# Designing a minibinder for a PadR family regulator

A binder at this site must cover hydrophobic helix surfaces, satisfy the backbone hydrogen bonds of an exposed strand and accommodate the charged side chains around them. The target is a PadR family transcriptional regulator from Actinomycetes.

Target sequence: MYATLSRLLKNGLVEVDGVEPGGGPDRKRYAITDAGVTDVSRWLAQPEKPEPYLQSTLYAKVVLALMTGRPAADLLDSQRAEHLRLMRELTRRKSDGDLAEQLICDHALFHLEADLRWLELTAARLDDLAKEVSA

The starting minibinder has 82 residues, with three helices and two strands.

Starting sequence: DLEELLDRYLLAFAIASGNTFTVDDDGNITFKNLNVSGAKIFLKFFEFEFLSGDDADEEVKAFAKILRKSIKKQKAKEAAAQ

Computed backbone of the complex, before any changes:
């Protein structure tokens, strides 16, 4: 974790905030900066690029949004919008393509349709997940 | 990019734990007042994504260890407080 802490300090996303009470040099306190809060808040609101595999980062973002009091429902809405944008692109590409292109696009479209169903299910369960995060 | 992801995960846990964390001389990070239930749920996804292979990144292993240690400390603290 030294590399991670060093990057965050260098980029101004965390800062040294003092030393813990009872105070040797052994325990430094760090605080997230306003820039750090802004950065991670924007990141948590940003949808992930759709991929054909399970997107564990999206799962993590939903959980972290709930843990930080950020609007996980808005993240899921933004994720759905990004999936639909890519599906429109693939539909146009399929329309102009030969059979090989059509098969490539159809494979991607089927995966994105499955992701949309998962997003709908997750949104419907979001209150239940929030209860589990708070338990 | 893994580095950017770990940066964001650490920042999110800092927010979730009162905007601060402490670091000892060995570089071990501690989150105060950790949400144990949330951290456990996060670890399921984190371990699934990054720790199922033989070649897991050392920073990934370190972050999982920090979270597991912080969970253990927080559960012990909660048990003592009853």
């Amino acid at each position: 974790m030294y590399a991670t802490l060093s990057r965050l300090l260098k980029n101004g996303l965390v800062e040294v905030d003092g030393v813990e009470p009872g105070g040797g040099p052994d325990r430094k306190r760090y605080a997230i900066t306003d820039a750090g809060v802004t950065d991670v808040s924007r990141w948590l609101a940003q949808p992930e690029k759709p991929e054909p595999y399970l997107q564990s980062t999206l799962y993590a973002k939903v959980v972290l949004a709930l843990m930080t009091g950020r609007p996980a429902a808005d993240l899921l809405d933004s994720q759905r919008a990004e999936h639909l944008r890519l599906m429109r692109e693939l539909t146009r590409r399929k329309s102009d393509g030969d059979l090989a292109e059509q098969l490539i696009c159809d494979h991607a479209l089927f995966h994105l349709e499955a992701d949309l169903r998962w997003l709908e299910l997750t949104a419907a369960r979001l209150d239940d997940l929030a209860k589990e995060v708070s338990a | 990019d893994l580095e950017e992801l770990l940066d964001r995960y650490l920042l999110a846990f800092a927010i979730a734990s009162g905007n601060t964390f402490t670091v000892d001389d060995d570089g071990n990070i501690t989150f105060k007042n950790l949400n144990v239930s949330g951290a456990k749920i996060f670890l399921k996804f984190f371990e699934f994504e990054f720790l199922s292979g033989d070649d897991a990144d050392e920073e990934v292993k370190a972050f999982a260890k920090i979270l597991r240690k912080s969970i253990k400390k927080q559960k012990a603290k909660e048990a003592a407080a009853q």

All structures here are computer models, and the effects on binding are predicted from them, not measured.

## F21M

What happens when methionine replaces phenylalanine in the binder's first strand? Predicted binding is weaker with F21M, so the starting design remains the current lead. Phe21 rests against target Leu5, Val14 and Tyr30. Methionine keeps the packing and backbone hydrogen bond with Tyr30 but loses the other two, suggesting that a broad ring fills this patch better than a flexible chain.

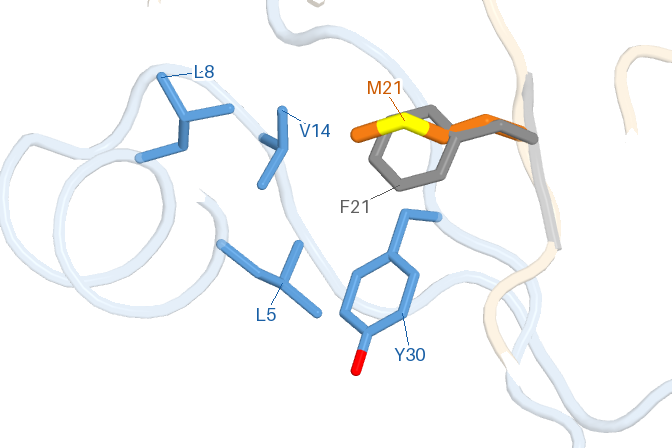
F21M is shown with target Leu5, Leu8, Val14 and Tyr30, with the old side chain gray, the new one orange and target residues blue. Dashes in these pictures mark polar contacts in a single prediction; the text goes by what most predictions agree on, which may be fewer bonds.

## N19L

How does leucine fare in the loop before that strand? N19L leaves predicted binding essentially unchanged and is not kept. Both residues touch target Ile32 and share a backbone hydrogen bond with it, an interaction that needs no particular side chain.

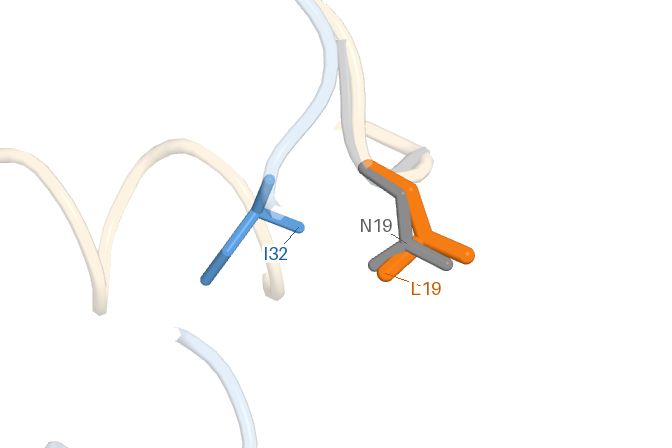
N19L is shown beside target Ile32.

## G27W

What does swapping glycine for tryptophan do in the second strand? G27W is computed to be favorable, and this mutant becomes the current lead. Glycine offers a backbone hydrogen bond to target Tyr2, whereas tryptophan lies against target Tyr2 and Leu5. Covering that hydrophobic surface probably outweighs losing the bonds to Tyr2 from binder positions 27 and 25.

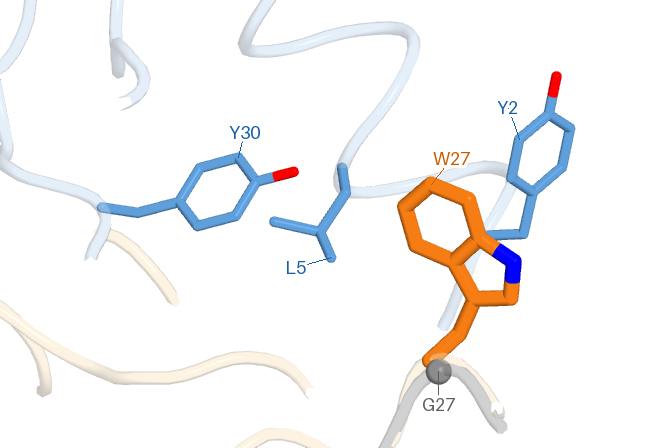
G27W is shown with target Tyr2, Leu5 and Tyr30.

## E3D/L6F/L11Y

How does the first helix take a shorter acid and two aromatic rings? Predicted binding is far weaker for E3D/L6F/L11Y, which is dropped. Binder Asp3 keeps the salt bridge to target Arg7, and Phe6 makes no lasting contact. Binder Leu11 sits among target Leu8, Leu13, Ile32 and Val40; tyrosine loses Leu8 while adding other contacts, including hydrogen bonds to the target backbone. Its bulk and hydroxyl may suit this greasy pocket poorly, though the mutation is not tested alone.

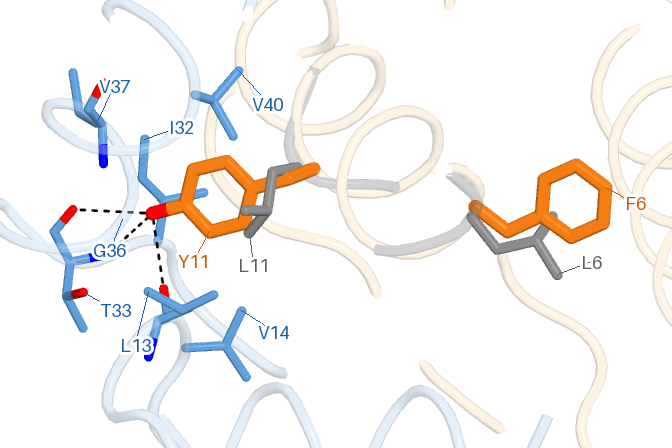
L11Y and L6F are shown with target residues including Leu13, Ile32, Thr33, Val37 and Val40.

## A12V

Does a larger, branched residue at position 12 of the first helix matter? With A12V, predicted binding stays about level, and alanine is retained. Valine keeps target Leu64 and reaches Val40, but binder Ala16 loses target Met67 amid other shifts, so gains and losses may cancel.

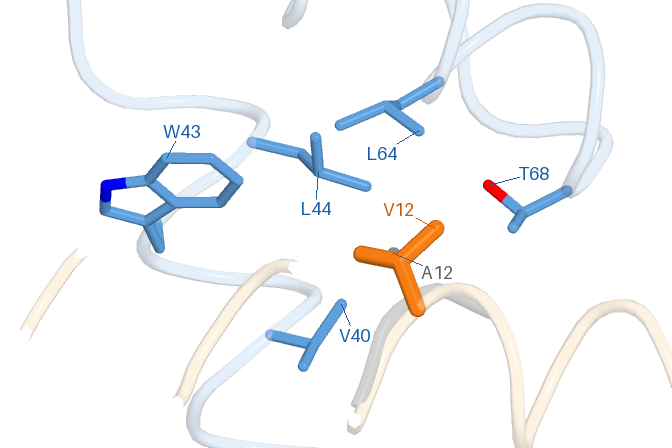
A12V is shown with target Val40, Trp43, Leu44, Leu64 and Thr68.

## R8K

What comes of exchanging one positive residue for another in the first helix? R8K is computed to be roughly neutral and is not adopted. Lysine preserves the salt bridge to target Asp39 and the contact with target Trp43, so either side chain seems to serve.

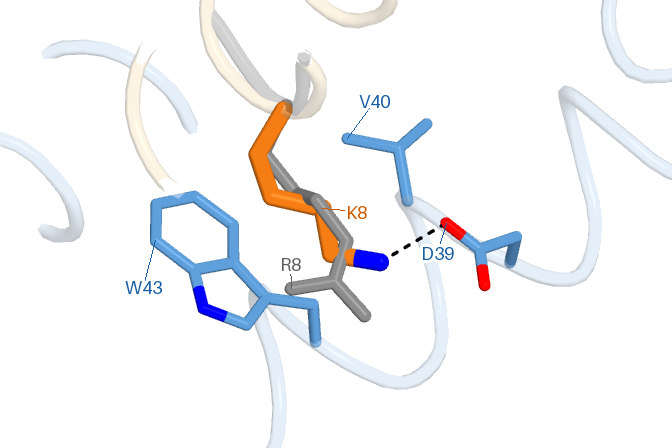
R8K is shown with target Asp39, Val40 and Trp43.

## N19I/A62F

What follows from adding hydrophobic bulk to a loop and the third helix? N19I/A62F weakens predicted binding, and the current lead stands. The new residues keep their predecessors' partners, target Ile32 and Met1 respectively. Elsewhere, the binder's second helix loses contacts with target Ser56, Val133 and Ala135, but the local contacts do not reveal which mutation is responsible.

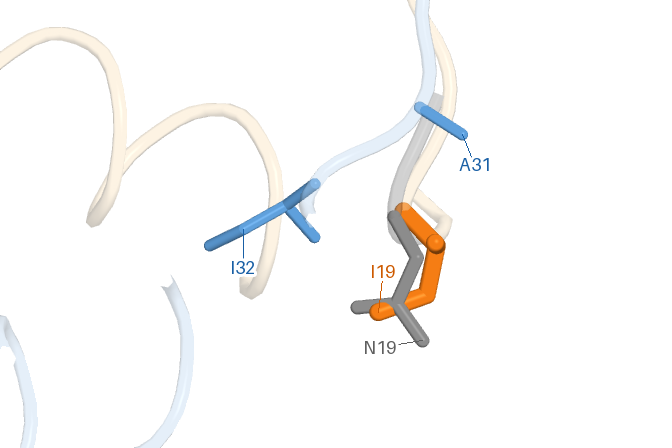
N19I is shown with target Ala31 and Ile32.

## F21L/G38A

How do leucine in the first strand and alanine in the second helix perform together? F21L/G38A is computed to be unfavorable and is set aside. Like methionine, Leu21 holds target Tyr30 but misses Leu5 and Val14, again pointing to a need for the ring. Binder Ala38 touches target Met67 but lacks glycine's backbone hydrogen bond to target Val133, another possible cost.

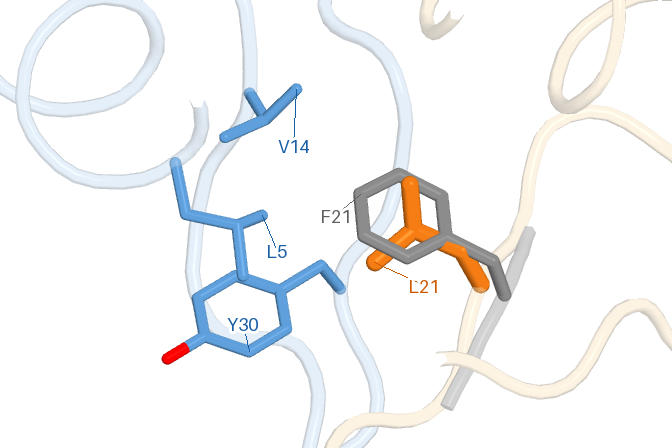
F21L is shown with target Leu5, Val14 and Tyr30.

## E3L/F42R

What if the first helix gives up a charge and the second acquires one? Predicted binding is weaker with E3L/F42R, so neither mutation is kept. Binder Leu3 cannot form the salt bridge to target Arg7. Arg42 gives up phenylalanine's contact with target Leu64, which binder Tyr9 and Ala12 also lose. A charge beside this hydrophobic patch plausibly disturbs the shared packing.

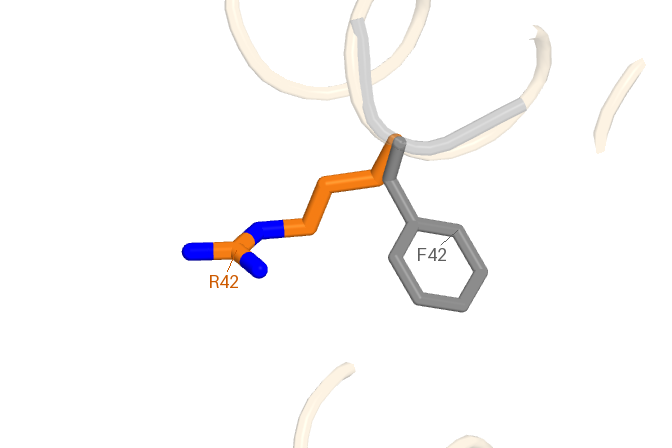
F42R is shown with the old binder laid onto the new pose and no target residue near enough to draw.

## T22V

Does it matter if a hydroxyl in the first strand becomes a methyl? T22V makes little difference to predicted binding, and threonine stays. Valine still touches target Glu20 and replaces a hydrogen bond to target Arg27 with packing, apparently an even trade.

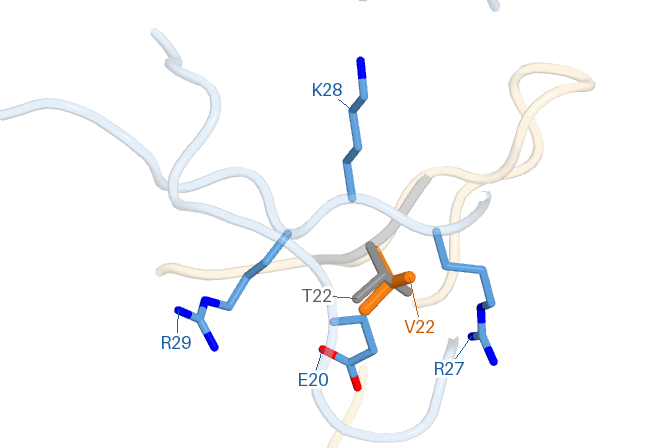
T22V is shown with target Glu20, Arg27, Lys28 and Arg29.

## F13Q/I15Y/T22Q

How do two glutamines and a tyrosine affect the first helix and strand? The F13Q/I15Y/T22Q mutant has weaker predicted binding and is discarded. Binder Phe13 covers target Leu64 and Met67, while glutamine only grazes Met67. Tyr15 exchanges target Ile32 for a hydrogen bond to target Arg70, and Gln22 lies along target Arg27 and Arg29 without threonine's hydrogen bond. Reduced hydrophobic coverage is one possible explanation.

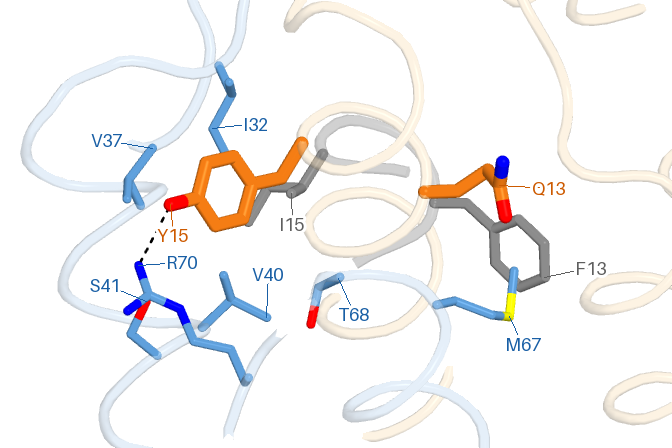
I15Y and F13Q are shown with target residues including Ile32, Val37, Met67, Thr68 and Arg70.

## D25S/F48I

What is the effect of serine in the loop between the strands and isoleucine in the second helix? D25S/F48I is predicted to bind about as well as the current lead, which stays. Ser25 removes a like-charge pairing with target Asp26 and forms a backbone hydrogen bond with it, to no evident benefit. Neither residue at binder position 48 steadily engages the target.

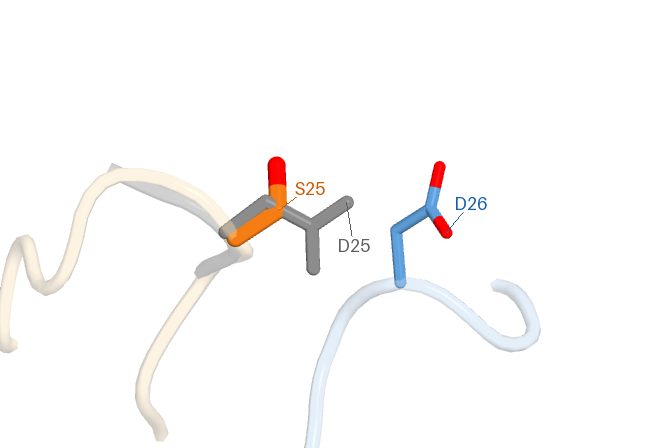
D25S is shown beside target Asp26.

## F45H/F63S

What happens when phenylalanines in the second and third helices turn polar? Predicted binding is stronger, making F45H/F63S the current lead. His45 retains the ring's contacts with target Ser56, Tyr59 and Ala60 and adds a hydrogen bond to the Ser56 backbone. Ser63 lets go of target Met1. The new bond may help, but the mutations arrive together and the first helix also changes partners: binder Glu4 gains target Trp43, while binder Glu3 loses target Arg7.

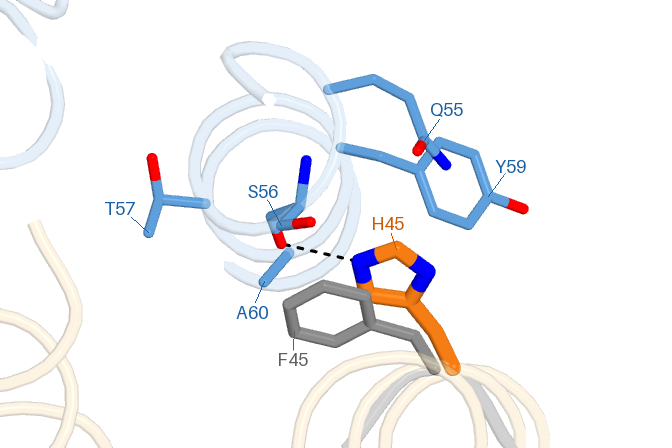
F45H is shown with target Gln55, Ser56, Thr57, Tyr59 and Ala60.

## Y9F/I15L/S63F

How do two conservative mutations in the first helix combine with the return of Phe63? Y9F/I15L/S63F is computed to be favorable, and all three carry forward. Binder Tyr9 only brushes the target in the preceding lead, whereas Phe9 nestles against target Trp43, Ala60 and Leu64, perhaps because it has no hydroxyl to bury. Leu15 keeps target Val37 and Thr68 but loses Ile32, and Phe63 recovers target Met1. The credit belongs to the combination.

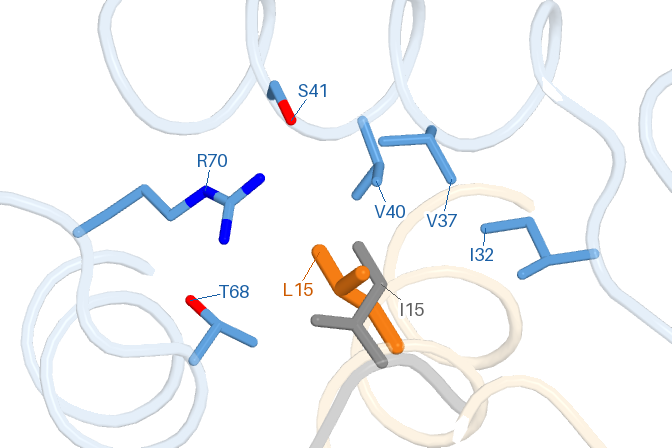
I15L is shown with target Ile32, Val37, Val40, Ser41, Thr68 and Arg70.

## H45L/K73L

What do leucines do at these sites in the second and third helices? H45L/K73L gives weaker predicted binding and is not kept. Leu45 touches target Tyr59 and Ala60 but loses both packing and hydrogen bonding with target Ser56. Leu73 removes a positive charge near target Arg27, which should relieve repulsion, so the loss of histidine is the likelier cause.

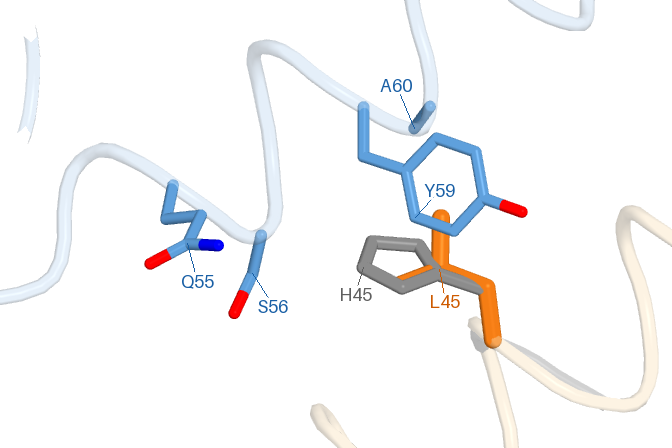
H45L is shown with target Gln55, Ser56, Tyr59 and Ala60.

## R8L/L15E/W27G

What results from altering the first helix's charges while restoring Gly27? R8L/L15E/W27G is computed to be unfavorable, leaving the current lead in place. Binder Leu8 keeps target Trp43 but forfeits the salt bridge to target Asp39. Glu15 trades target Thr68 for a salt bridge to target Arg70, and Gly27 gives up the packing against target Tyr2 and Leu5. The result fits tryptophan's earlier benefit, although all three mutations may contribute.

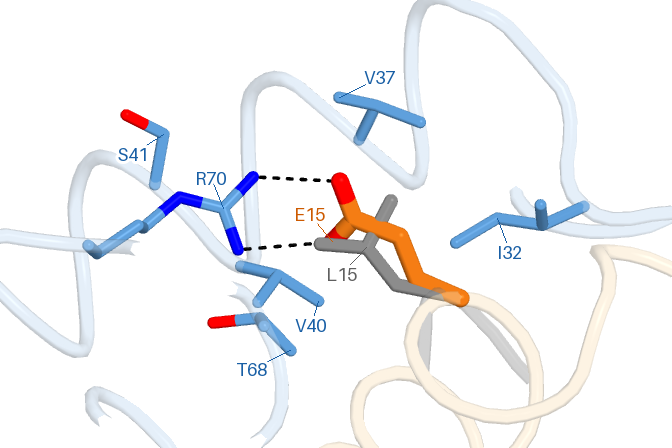
L15E is shown with target Ile32, Val37, Val40, Ser41, Thr68 and Arg70.

## E3V

How does valine compare with glutamate near the start of the first helix? Predicted binding is much the same with E3V, so glutamate remains. Valine still touches target Arg7 without the salt bridge. That bridge therefore looks dispensable, which casts suspicion on F42R in the earlier E3L/F42R mutant.

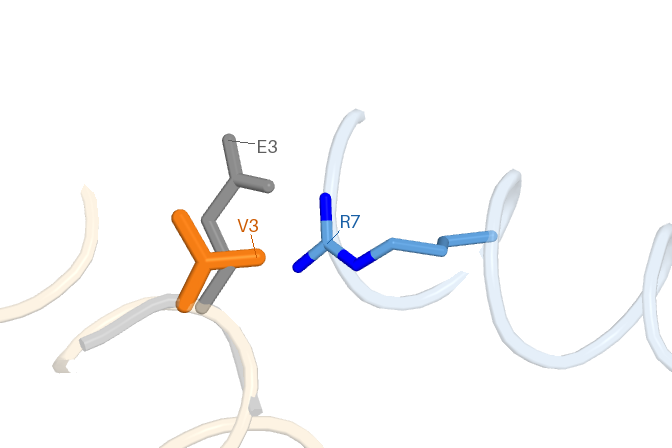
E3V is shown beside target Arg7.

## R8Y/F13M/D25Y

What about tyrosine and methionine in the first helix, with another tyrosine between the strands? R8Y/F13M/D25Y has no clear effect on predicted binding and is not adopted. Binder Tyr8 replaces the salt bridge with hydrogen bonds to target Asp39 and Arg42, and lies against target Val40 and Trp43. Met13 keeps target Met67 but loses Leu64, while Tyr25 scarcely reaches target Asp26. These changes may offset one another.

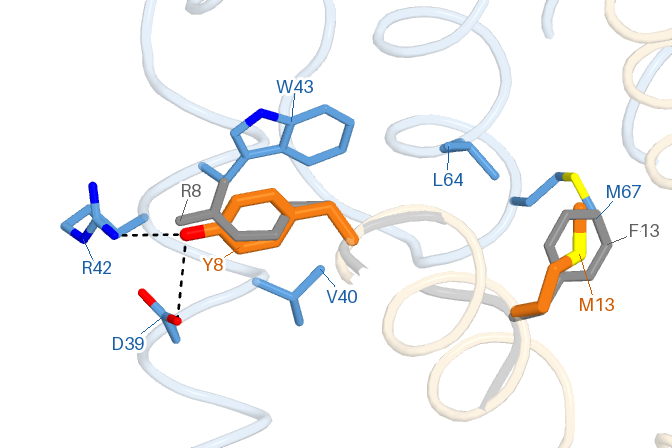
R8Y and F13M are shown with target Asp39, Val40, Arg42, Trp43, Leu64 and Met67.

## The final design: Y9F/I15L/G27W/F45H

The best design overall is the lead produced by Y9F/I15L/S63F. With Phe63 restored, it differs from the start by Y9F/I15L/G27W/F45H. Its predicted binding is far stronger than the starting design's, and its interface is modelled with confidence.

Final sequence: DLEELLDRFLLAFALASGNTFTVDDDWNITFKNLNVSGAKIFLKHFEFEFLSGDDADEEVKAFAKILRKSIKKQKAKEAAAQ

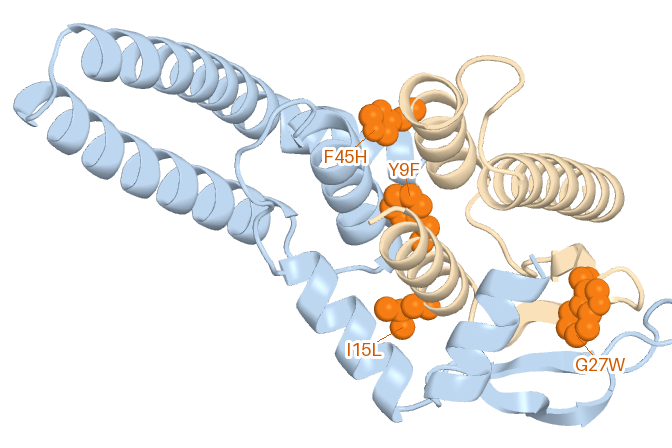
The final complex is shown with the target pale blue, the binder pale orange and the side chains that differ from the start as orange spheres.

## What this target wants from a binder

The predictions favor a hydrophobic face on the binder's first helix. Phe9 and Phe13, joined by Phe42 from the second helix, cover the patch around target Leu64, while binder Leu11 and Leu15 meet the surface around target Val37 and Val40. In the strands, the models favor backbone pairing with the target and large rings: Phe21 against target Leu5, Val14 and Tyr30, and Trp27 against target Tyr2 and Leu5. These two rings have the clearest support, since each is tested by a single mutation. At binder position 45, combined mutations point to histidine, which both packs and hydrogen bonds at target Ser56.

The predictions argue against methionine or leucine at binder position 21 and glycine at 27. Less certainly, they discourage tyrosine at 11, glutamine at 13, polar or charged groups at 15, arginine at 42 and leucine at 45. Binder positions 3, 8, 22 and 25 tolerate some variety, and adjusting their charges or hydrogen bonds brings no clear predicted gain.